Shaping a nanobody against an MqsR family toxin

A glutamate sits among isoleucine and methionine side chains on one helix of the target, placing a negative charge beside a hydrophobic surface. The target is a type II toxin-antitoxin system MqsR family toxin from Lactobacillaceae, or possibly one domain of it, and the binder is a 113-residue nanobody. Every structure here, and every gain, loss or unchanged result, is estimated by computation rather than measured.

Target sequence: MSCASQSTIKRFLIDFKKSLANGNWEIVQRREEYARLSMTPSAAKIILMELTPDDYVSGPENDRDRVGEFLWKFHKDGVLENDLYIKLKLIEDHAKVISFHETIYD

Starting nanobody: DVQLQASGGGSVQAGGSLRLSCVASQNISLNWVLGWYRQVPGSQRERVALIYQYDTLYAGSVEGRFTISRDNAKNSIYLQMNNLKPEDSAVYYCRAAKDSAYWGQGTQVTVSS

Backbone model:
């Protein structure tokens, strides 16, 4: 289940963004590491609201540590001079940002 | 489908100002992320300014000099560009995104030394 259809990705993003707009969301990452991008939660919300299926990388993927939870991965080019790696969860109607940091290329 | 028409570009001396406008073919609401991007030939498009509801985000190179705004009644997005530098020369594109993303055709900005 690492390669979803475009319609499935679009549905996930619609549902995720609904929770984001309703304020039912959180960033799980440590604040100090998150702030390394000089990006406030408000700025992060704008970038997340901008996601489209073209940004999709993979998911849903099982979270081995949390049965019944699924990870969704996205990538965005050129956000404040950094490419971003984004990892999301949606638990019922609660949106979680698991990763939101610059992409590290090997 | 949403069509976007960008305008307001032109030539200006360094230190000058320009105001870009972008008109959408249908209603754009506060639920849309609206923005301006720019591109120099041979480079990827660069995010310049975004607005969602009442929150904004700017590229560091333009913060303090550029201001994005919206007028929902006119289905329009604006970029006020002050204290322009030669490095700001590019084609500027507006973008509107909700479930899908739509792009304007671009407007050229040229800043002379």
């Amino acid at each position: 289940m690492s390669c979803a259809s475009q319609s499935t990705i679009k549905r996930f993003l619609i549902d995720f963004k609904k929770s984001l707009a309703n304020g039912n969301w959180e960033i799980v990452q440590r604040r100090e590491e998150y702030a390394r991008l000089s990006m406030t939660p408000s700025a992060a919300k704008i970038i997340l609201m901008e996601l489209t299926p073209d940004d999709y990388v993979s998911g849903p993927e099982n979270d081995r540590d949390r049965v019944g939870e699924f990870l969704w991965k996205f990538h965005k080019d050129g956000v404040l001079e950094n490419d971003l790696y984004i990892k999301l969860k949606l638990i019922e109607d609660h949106a979680k940002v698991i990763s939101f940091h610059e992409t590290i290329y090997d | 489908d949403v069509q976007l028409q960008a305008s307001g570009g032109g030539s200006v001396q360094a230190g000058g100002s320009l105001r870009l406008s972008c008109v959408a073919s249908q209603n754009i609401s506060l639920n849309w992320v609206l923005g301006w991007y720019r591109q120099v030939p041979g480079s990827q498009r660069e995010r310049v300014a975004l607005i969602y509801q009442y929150d904004t985000l700017y590229a560091g190179s333009v913060e303090g000099r550029f201001t994005i705004s919206r007028d929902n009644a006119k289905n329009s997005i604006y970029l006020q560009m002050n204290n322009l530098k030669p490095e700001d020369s590019a084609v500027y594109y507006c973008r509107a995104a909700k479930d899908s993303a739509y792009w304007g055709q671009g407007t050229q900005v040229t800043v002379s030394s």

Numbering is sequential along each chain, not by an antibody scheme. Initially, the binder's framework residues Tyr37 and Arg47 join Arg95 of CDR3 in polar contacts with that glutamate, target Glu50. CDR1 and CDR2 cover the surrounding helix, while CDR3 reaches target Ile14 and Lys17. Each candidate mutates the template, the best nanobody so far, and is compared with it.

1. Asn31→Thr + Asp55→Thr + Arg95→Asn ranks worse, and the starting design remains the template. In CDR2, Thr55 still touches target Ile46 but lacks the aspartate's hydrogen bond to target Ser42. The short, neutral Asn95 gives up the salt bridge to target Glu50, and position 31 in CDR1 loses a marginal contact. Either polar loss could contribute.

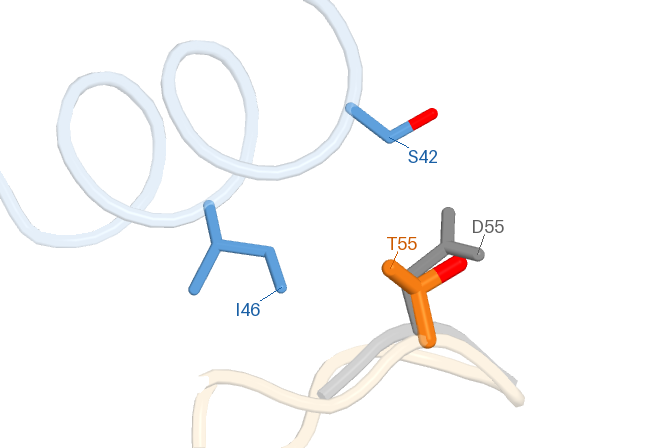
Asp55→Thr beside target Ser42 and Ile46, with the old side chain gray, the new one orange and target residues blue. The close-ups each come from a single predicted structure, whose polar contacts are dashed; the text goes by what most predictions agree on, which may be fewer bonds.

2. Asp55→Ile + Tyr58→Ala + Asp99→Thr is predicted to impair binding severely. No reliable complex emerges, so the new contacts are unknown. Isoleucine cannot reproduce the hydrogen bond from Asp55 to target Ser42, but the mutations also replace Asp99, which lay against target Ile14, and Tyr58, which had no lasting target contact.

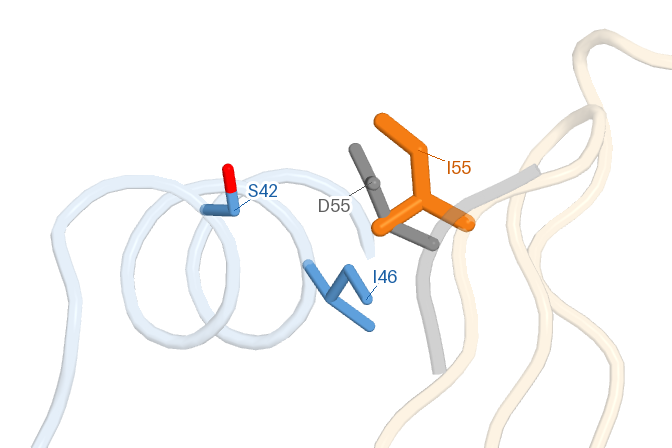
Asp55→Ile with target Ser42 and Ile46.

3. Ala101→Gly ranks better and becomes the template. This CDR3 position only grazes target Thr52, before and after. Nearby, binder Ala97 takes over from Arg95 in packing against target Glu50. Glycine allows more backbone conformations, so the benefit may come from how the loop settles.

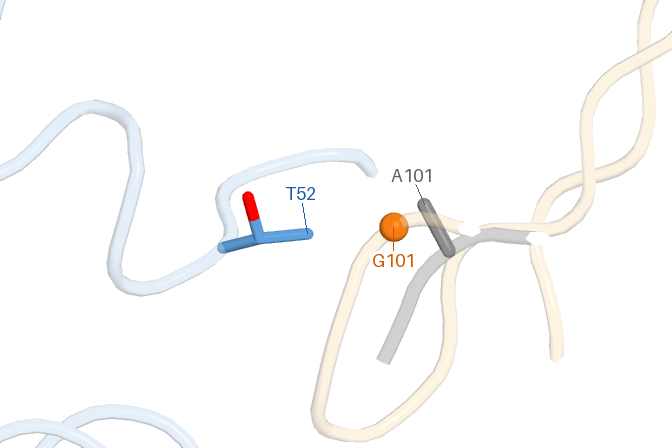
Ala101→Gly near target Thr52.

4. Tyr52→Pro is computed to be strongly unfavorable. The CDR2 tyrosine rested on target Ile46 and Met49, and the mutant cannot be placed with confidence. Proline removes the broad ring and restricts the backbone, either of which could disrupt the fit.

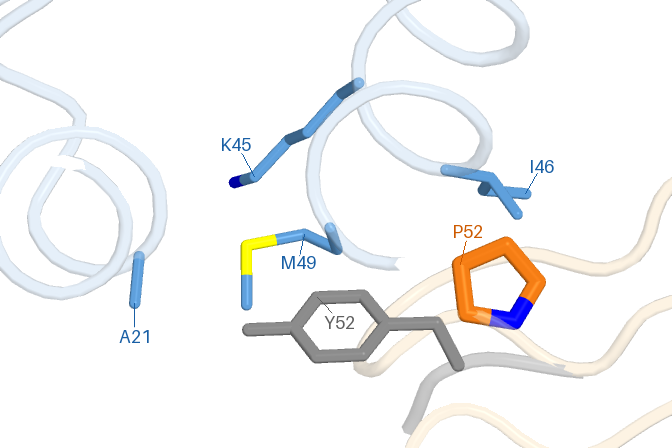
Tyr52→Pro laid onto the earlier pose, with target Ala21, Lys45, Ile46 and Met49.

5. Lys98→Arg leaves predicted affinity essentially unchanged and is not retained. This CDR3 residue hydrogen-bonds to target Lys17 through its backbone, which either side chain permits. Elsewhere, binder Asp99 gains contact with target Lys10, while binder Arg47 loses its hydrogen bond to the backbone of target Gly78.

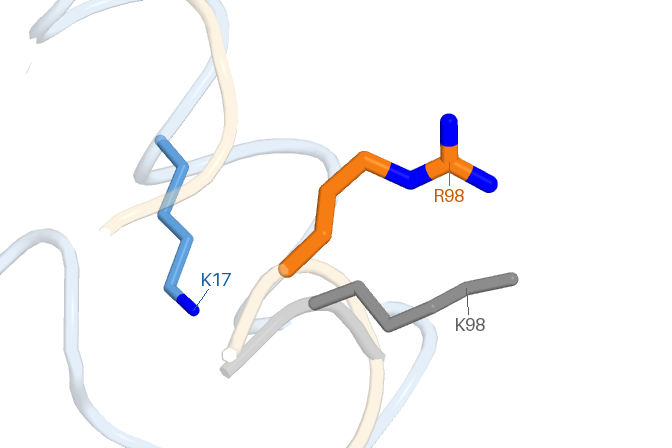
Lys98→Arg beside target Lys17.

6. Ile28→Leu + Asp99→Leu + Ser100→Asp ranks about level with the template, which stays. Two weakly engaged CDR3 positions acquire definite contacts: Leu99 lies against target Lys10 and Ile14, and Asp100 forms a salt bridge with that lysine. Position 28 in CDR1 has no steady contact either way. An exposed salt bridge may barely repay the cost of displacing water.

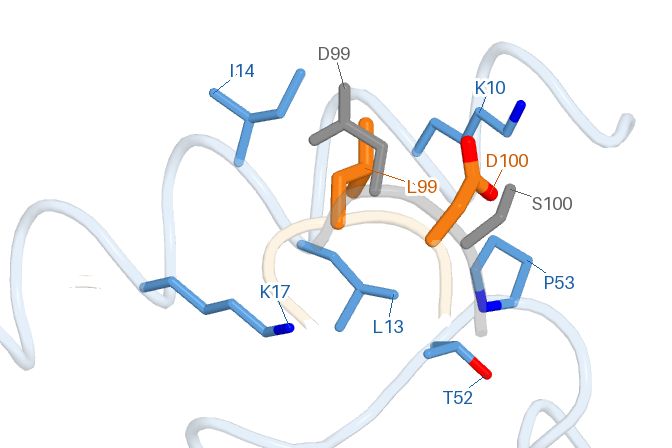
Asp99→Leu + Ser100→Asp with target Lys10, Ile14 and neighboring residues.

7. Val33→Ile + Tyr52→Phe + Ser100→Phe is computed to be neutral and is set aside. In CDR1, position 33 keeps target Met49 but trades Glu50 for Ile46. Phe52 moves off target Ile46 to cover Ala21, Lys45 and Met49, and binder Gln53 gains hydrogen bonds to target Lys45 and the Ala21 backbone. Phe100, unlike the serine, spreads over target Lys10, Leu13, Ile14 and Pro53. Binder Arg95 loses its salt bridge, however, and gains and losses may cancel.

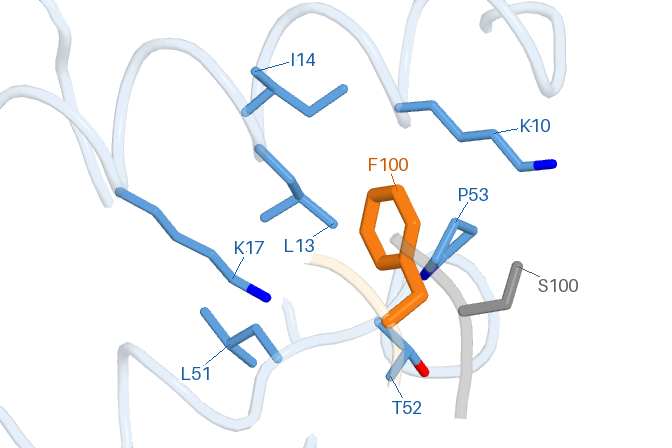
Ser100→Phe among target Lys10, Leu13, Ile14 and Pro53.

8. Asn31→Ser + Val33→Leu + Leu57→Ile is predicted to improve binding, and all three mutations enter the template. In CDR2, Leu57 lay on target Ile47, whereas Ile57 also reaches Ala43 and Ile46, suggesting that its branching suits this hydrophobic patch. Leu33 keeps the valine's contacts with target Met49 and Glu50, and Ser31 has no steady partner. Binder Arg47 now packs against target Glu50, while Arg95 loses both its salt bridge and an unfavorable proximity to target Lys76. The credit cannot be assigned to one mutation.

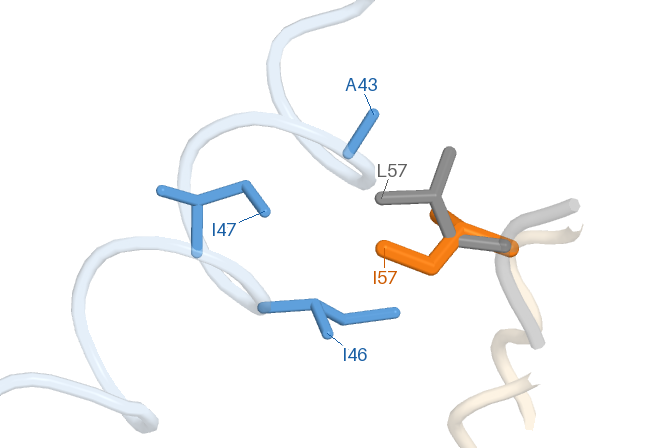
Leu57→Ile against target Ala43, Ile46 and Ile47.

9. With Asp99→Thr, predicted affinity decreases, so the aspartate stays. Asp99 rests on target Ile14 in the current template, but threonine hardly reaches it, and binder Ser100 loses a hydrogen bond to target Lys10. Since leucine was tolerated in candidate 6, albeit with other mutations, branching close to the backbone may be more of a problem than lost charge.

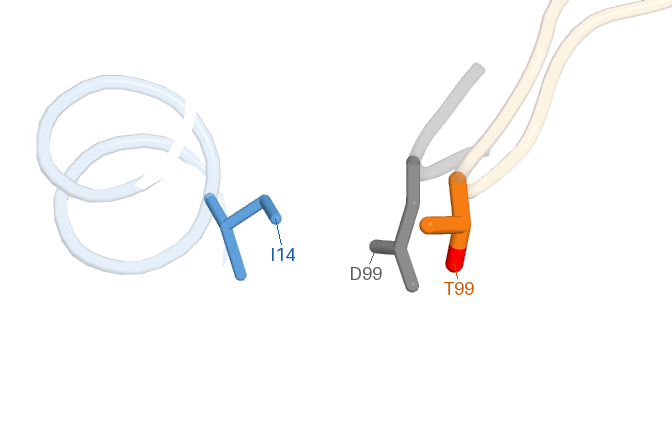
Asp99→Thr beside target Ile14.

10. Leu50→Phe ranks far worse and is discarded. This CDR2 leucine fits against target Ile46 and Glu50, at the heart of the interface, and the mutant yields no dependable pose. Both side chains are hydrophobic, so the larger, rigid ring probably fails to fit the space.

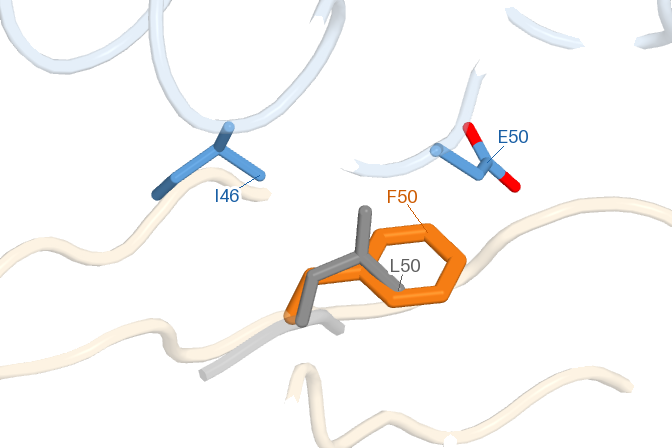
Leu50→Phe with target Ile46 and Glu50.

11. Leu33→Ile + Ile57→Val + Arg95→Val causes a large decrease in predicted affinity. The binding arrangement becomes uncertain. Valine shortens the side chain that spanned target Ala43, Ile46 and Ile47, while isoleucine reshapes the one on target Met49 and Glu50. Arg95 was only lightly engaged, but replacing it removes a positive charge near that glutamate. These effects cannot be separated.

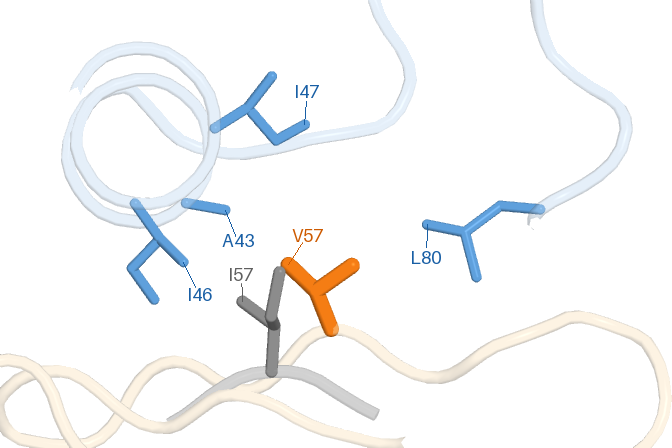
Ile57→Val with target Ala43, Ile46, Ile47 and Leu80.

12. Leu33→Phe + Leu50→Ser + Ser100→Arg is computed to be highly unfavorable. Phe33 leaves target Met49 for Ile46 while keeping Glu50, and the small Ser50 scarcely reaches the helix that leucine covered. Arg100 loses the hydrogen bond to target Lys10, whose charge it shares. Binder Arg95 regains its salt bridge, which evidently does not compensate.

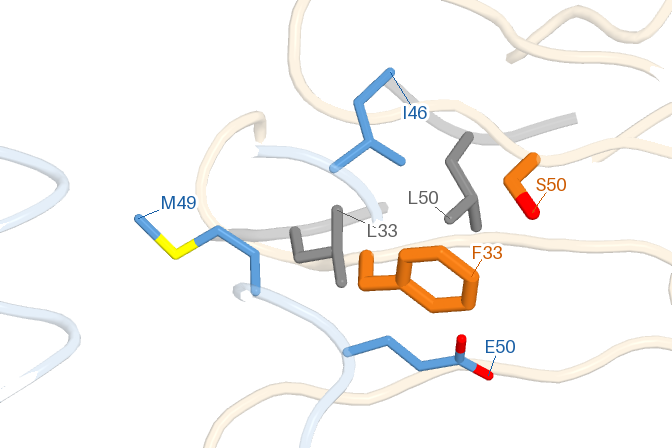
Leu33→Phe + Leu50→Ser against target Ile46, Met49 and Glu50.

13. Tyr52→Ser + Ile57→Leu + Ser100→Gly ranks much worse, with no trustworthy pose. Serine removes the ring lying on target Lys45 and Met49, and glycine removes the hydroxyl available to target Lys10. Leu57 was compatible with earlier templates, so the lost ring is a more plausible cause than that reversion.

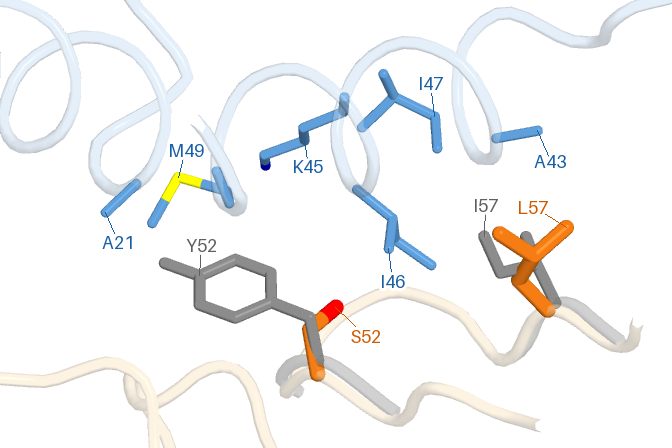
Ile57→Leu + Tyr52→Ser laid onto the earlier pose, with target Ala43, Lys45, Ile46, Ile47 and Met49.

14. Leu33→Lys + Tyr52→His + Ile57→Val is predicted to impair binding greatly. Lysine might seem a good partner for target Glu50, but it puts a charge where leucine also covered target Met49. Histidine offers a smaller, more polar ring, and valine less hydrophobic surface. With no convincing complex, weakened packing remains an inference.

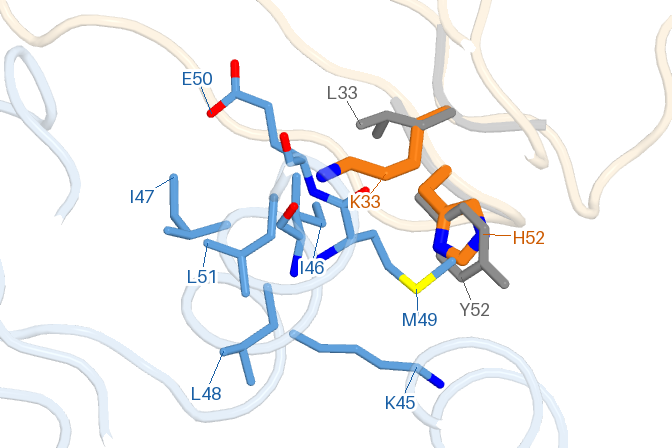
Leu33→Lys + Tyr52→His laid onto the earlier pose, with the target segment from Lys45 to Leu51.

15. For Leu33→Tyr + Leu50→Asn + Asp55→Trp, predicted affinity falls sharply and the pose is unresolved. The leucines that covered target Ile46, Met49 and Glu50 become a bulky ring and a polar amide, and a large indole replaces the aspartate beside target Ser42. Crowding and lost hydrophobic contact are both possible.

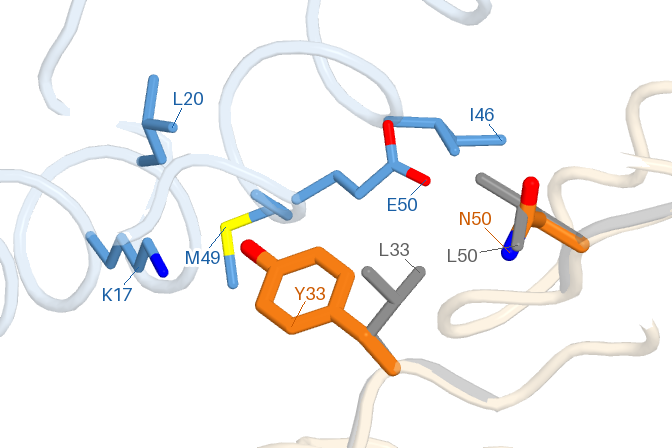
Leu33→Tyr + Leu50→Asn laid onto the earlier pose, with target Ile46, Met49, Glu50 and nearby residues.

16. Asp55→Leu ranks far below the template. The aspartate sits against target Ser42, and replacing it alone is enough to leave the complex poorly defined. Together with the threonine, isoleucine and tryptophan candidates, this suggests that a small carboxylate suits this polar spot or supports the CDR2 turn.

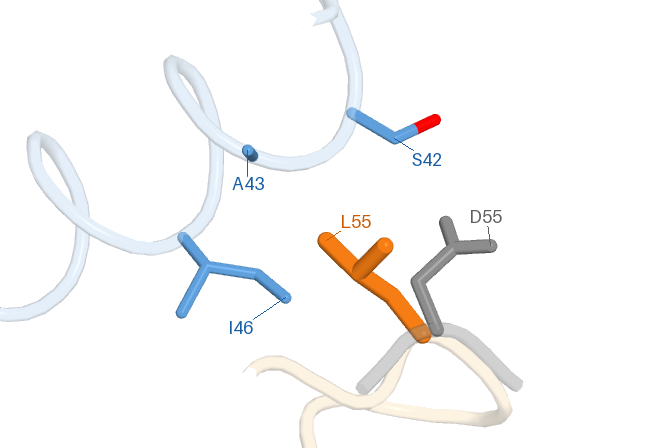
Asp55→Leu laid onto the earlier pose, with target Ser42, Ala43 and Ile46.

17. Ile57→Trp is computed to be very unfavorable, and Ile57 is kept. No credible pose is found. The patch formed by target Ala43, Ile46 and Ile47 accepts leucine or isoleucine but apparently has no room for an indole.

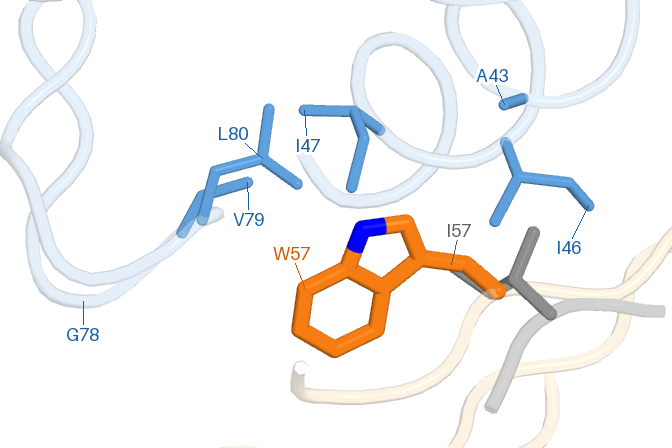
Ile57→Trp with target Ala43, Ile46, Ile47 and the loop from Gly78 to Leu80.

18. With Ile28→Leu + Tyr52→Phe + Ser100→Asn, predicted affinity increases, giving a new template. Phe52 keeps the tyrosine's contacts with target Lys45 and Met49 and adds Ala21. Binder Gln53 gains hydrogen bonds to target Lys45 and the Ala21 backbone, as it did alongside Phe52 in candidate 7. Asn100 preserves the hydrogen bond to target Lys10, and Leu28 stays uninvolved. Dropping the tyrosine hydroxyl may let CDR2 sit closer, although no candidate tests that mutation alone.

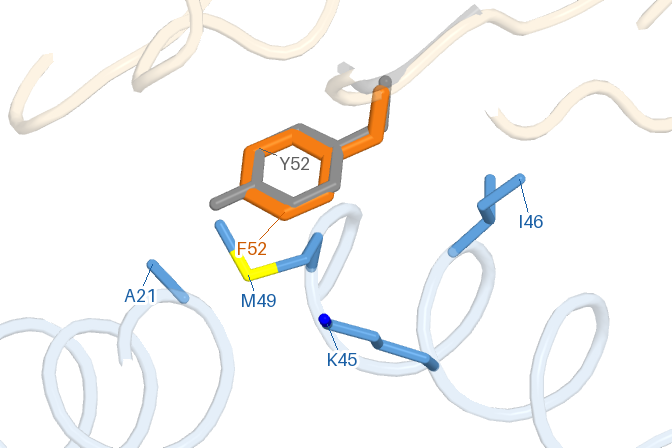
Tyr52→Phe with target Ala21, Lys45, Ile46 and Met49.

19. Phe52→Leu ranks far worse and is rejected. Leucine touches target Lys45 and Ile46 but gives up Ala21 and Met49, and binder Gln53 loses its hydrogen bonds. A restored hydrogen bond from binder Asp55 to target Ser42 does not offset this. The flat ring appears to provide a reach that leucine lacks.

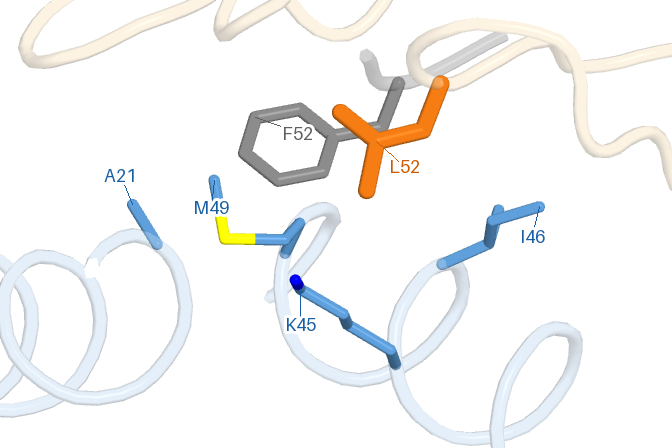
Phe52→Leu with target Ala21, Lys45, Ile46 and Met49.

The best design is candidate 18, which ranks far better than the start and has a confidently predicted interface. It carries Ile28→Leu + Asn31→Ser + Val33→Leu + Tyr52→Phe + Leu57→Ile + Ser100→Asn + Ala101→Gly.

Final nanobody: DVQLQASGGGSVQAGGSLRLSCVASQNLSLSWLLGWYRQVPGSQRERVALIFQYDTIYAGSVEGRFTISRDNAKNSIYLQMNNLKPEDSAVYYCRAAKDNGYWGQGTQVTVSS

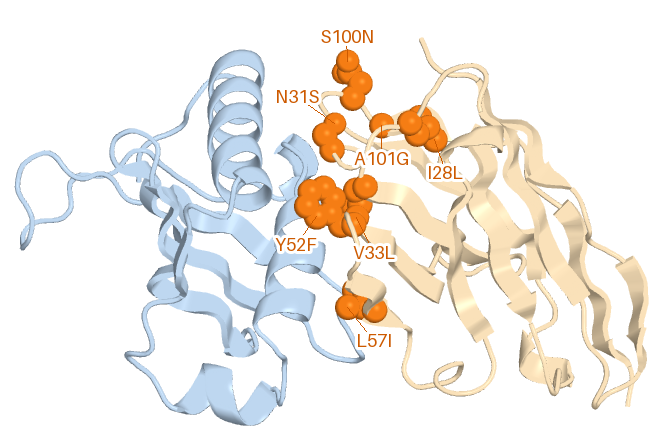
The final complex, with the target pale blue, the binder pale orange and side chains that differ from the start shown as orange spheres.

The predictions favor a binder that covers the target helix from Ala43 to Glu50 with closely fitted hydrophobic side chains: leucines at 33 and 50, isoleucine at 57 and a six-membered aromatic ring at 52. Binder Tyr37 and Arg47, never mutated here, supply a hydrogen bond and a salt bridge to target Glu50. Around this core, the favored binder has Gln53 facing target Ala21 and Lys45, Asp55 beside target Ser42, Asp99 on target Ile14, a hydrogen-bonding residue at 100 for target Lys10, and glycine at 101.

The single mutations argue against aromatic bulk at 50 or 57, loss of the aromatic ring at 52, a hydrophobic replacement at 55 and threonine at 99. Less directly, the combinations discourage charged or aromatic residues at 33 and small polar ones at 50. Extra CDR3 contacts do not by themselves raise predicted affinity, and the models favor preserving the fit over the central helix.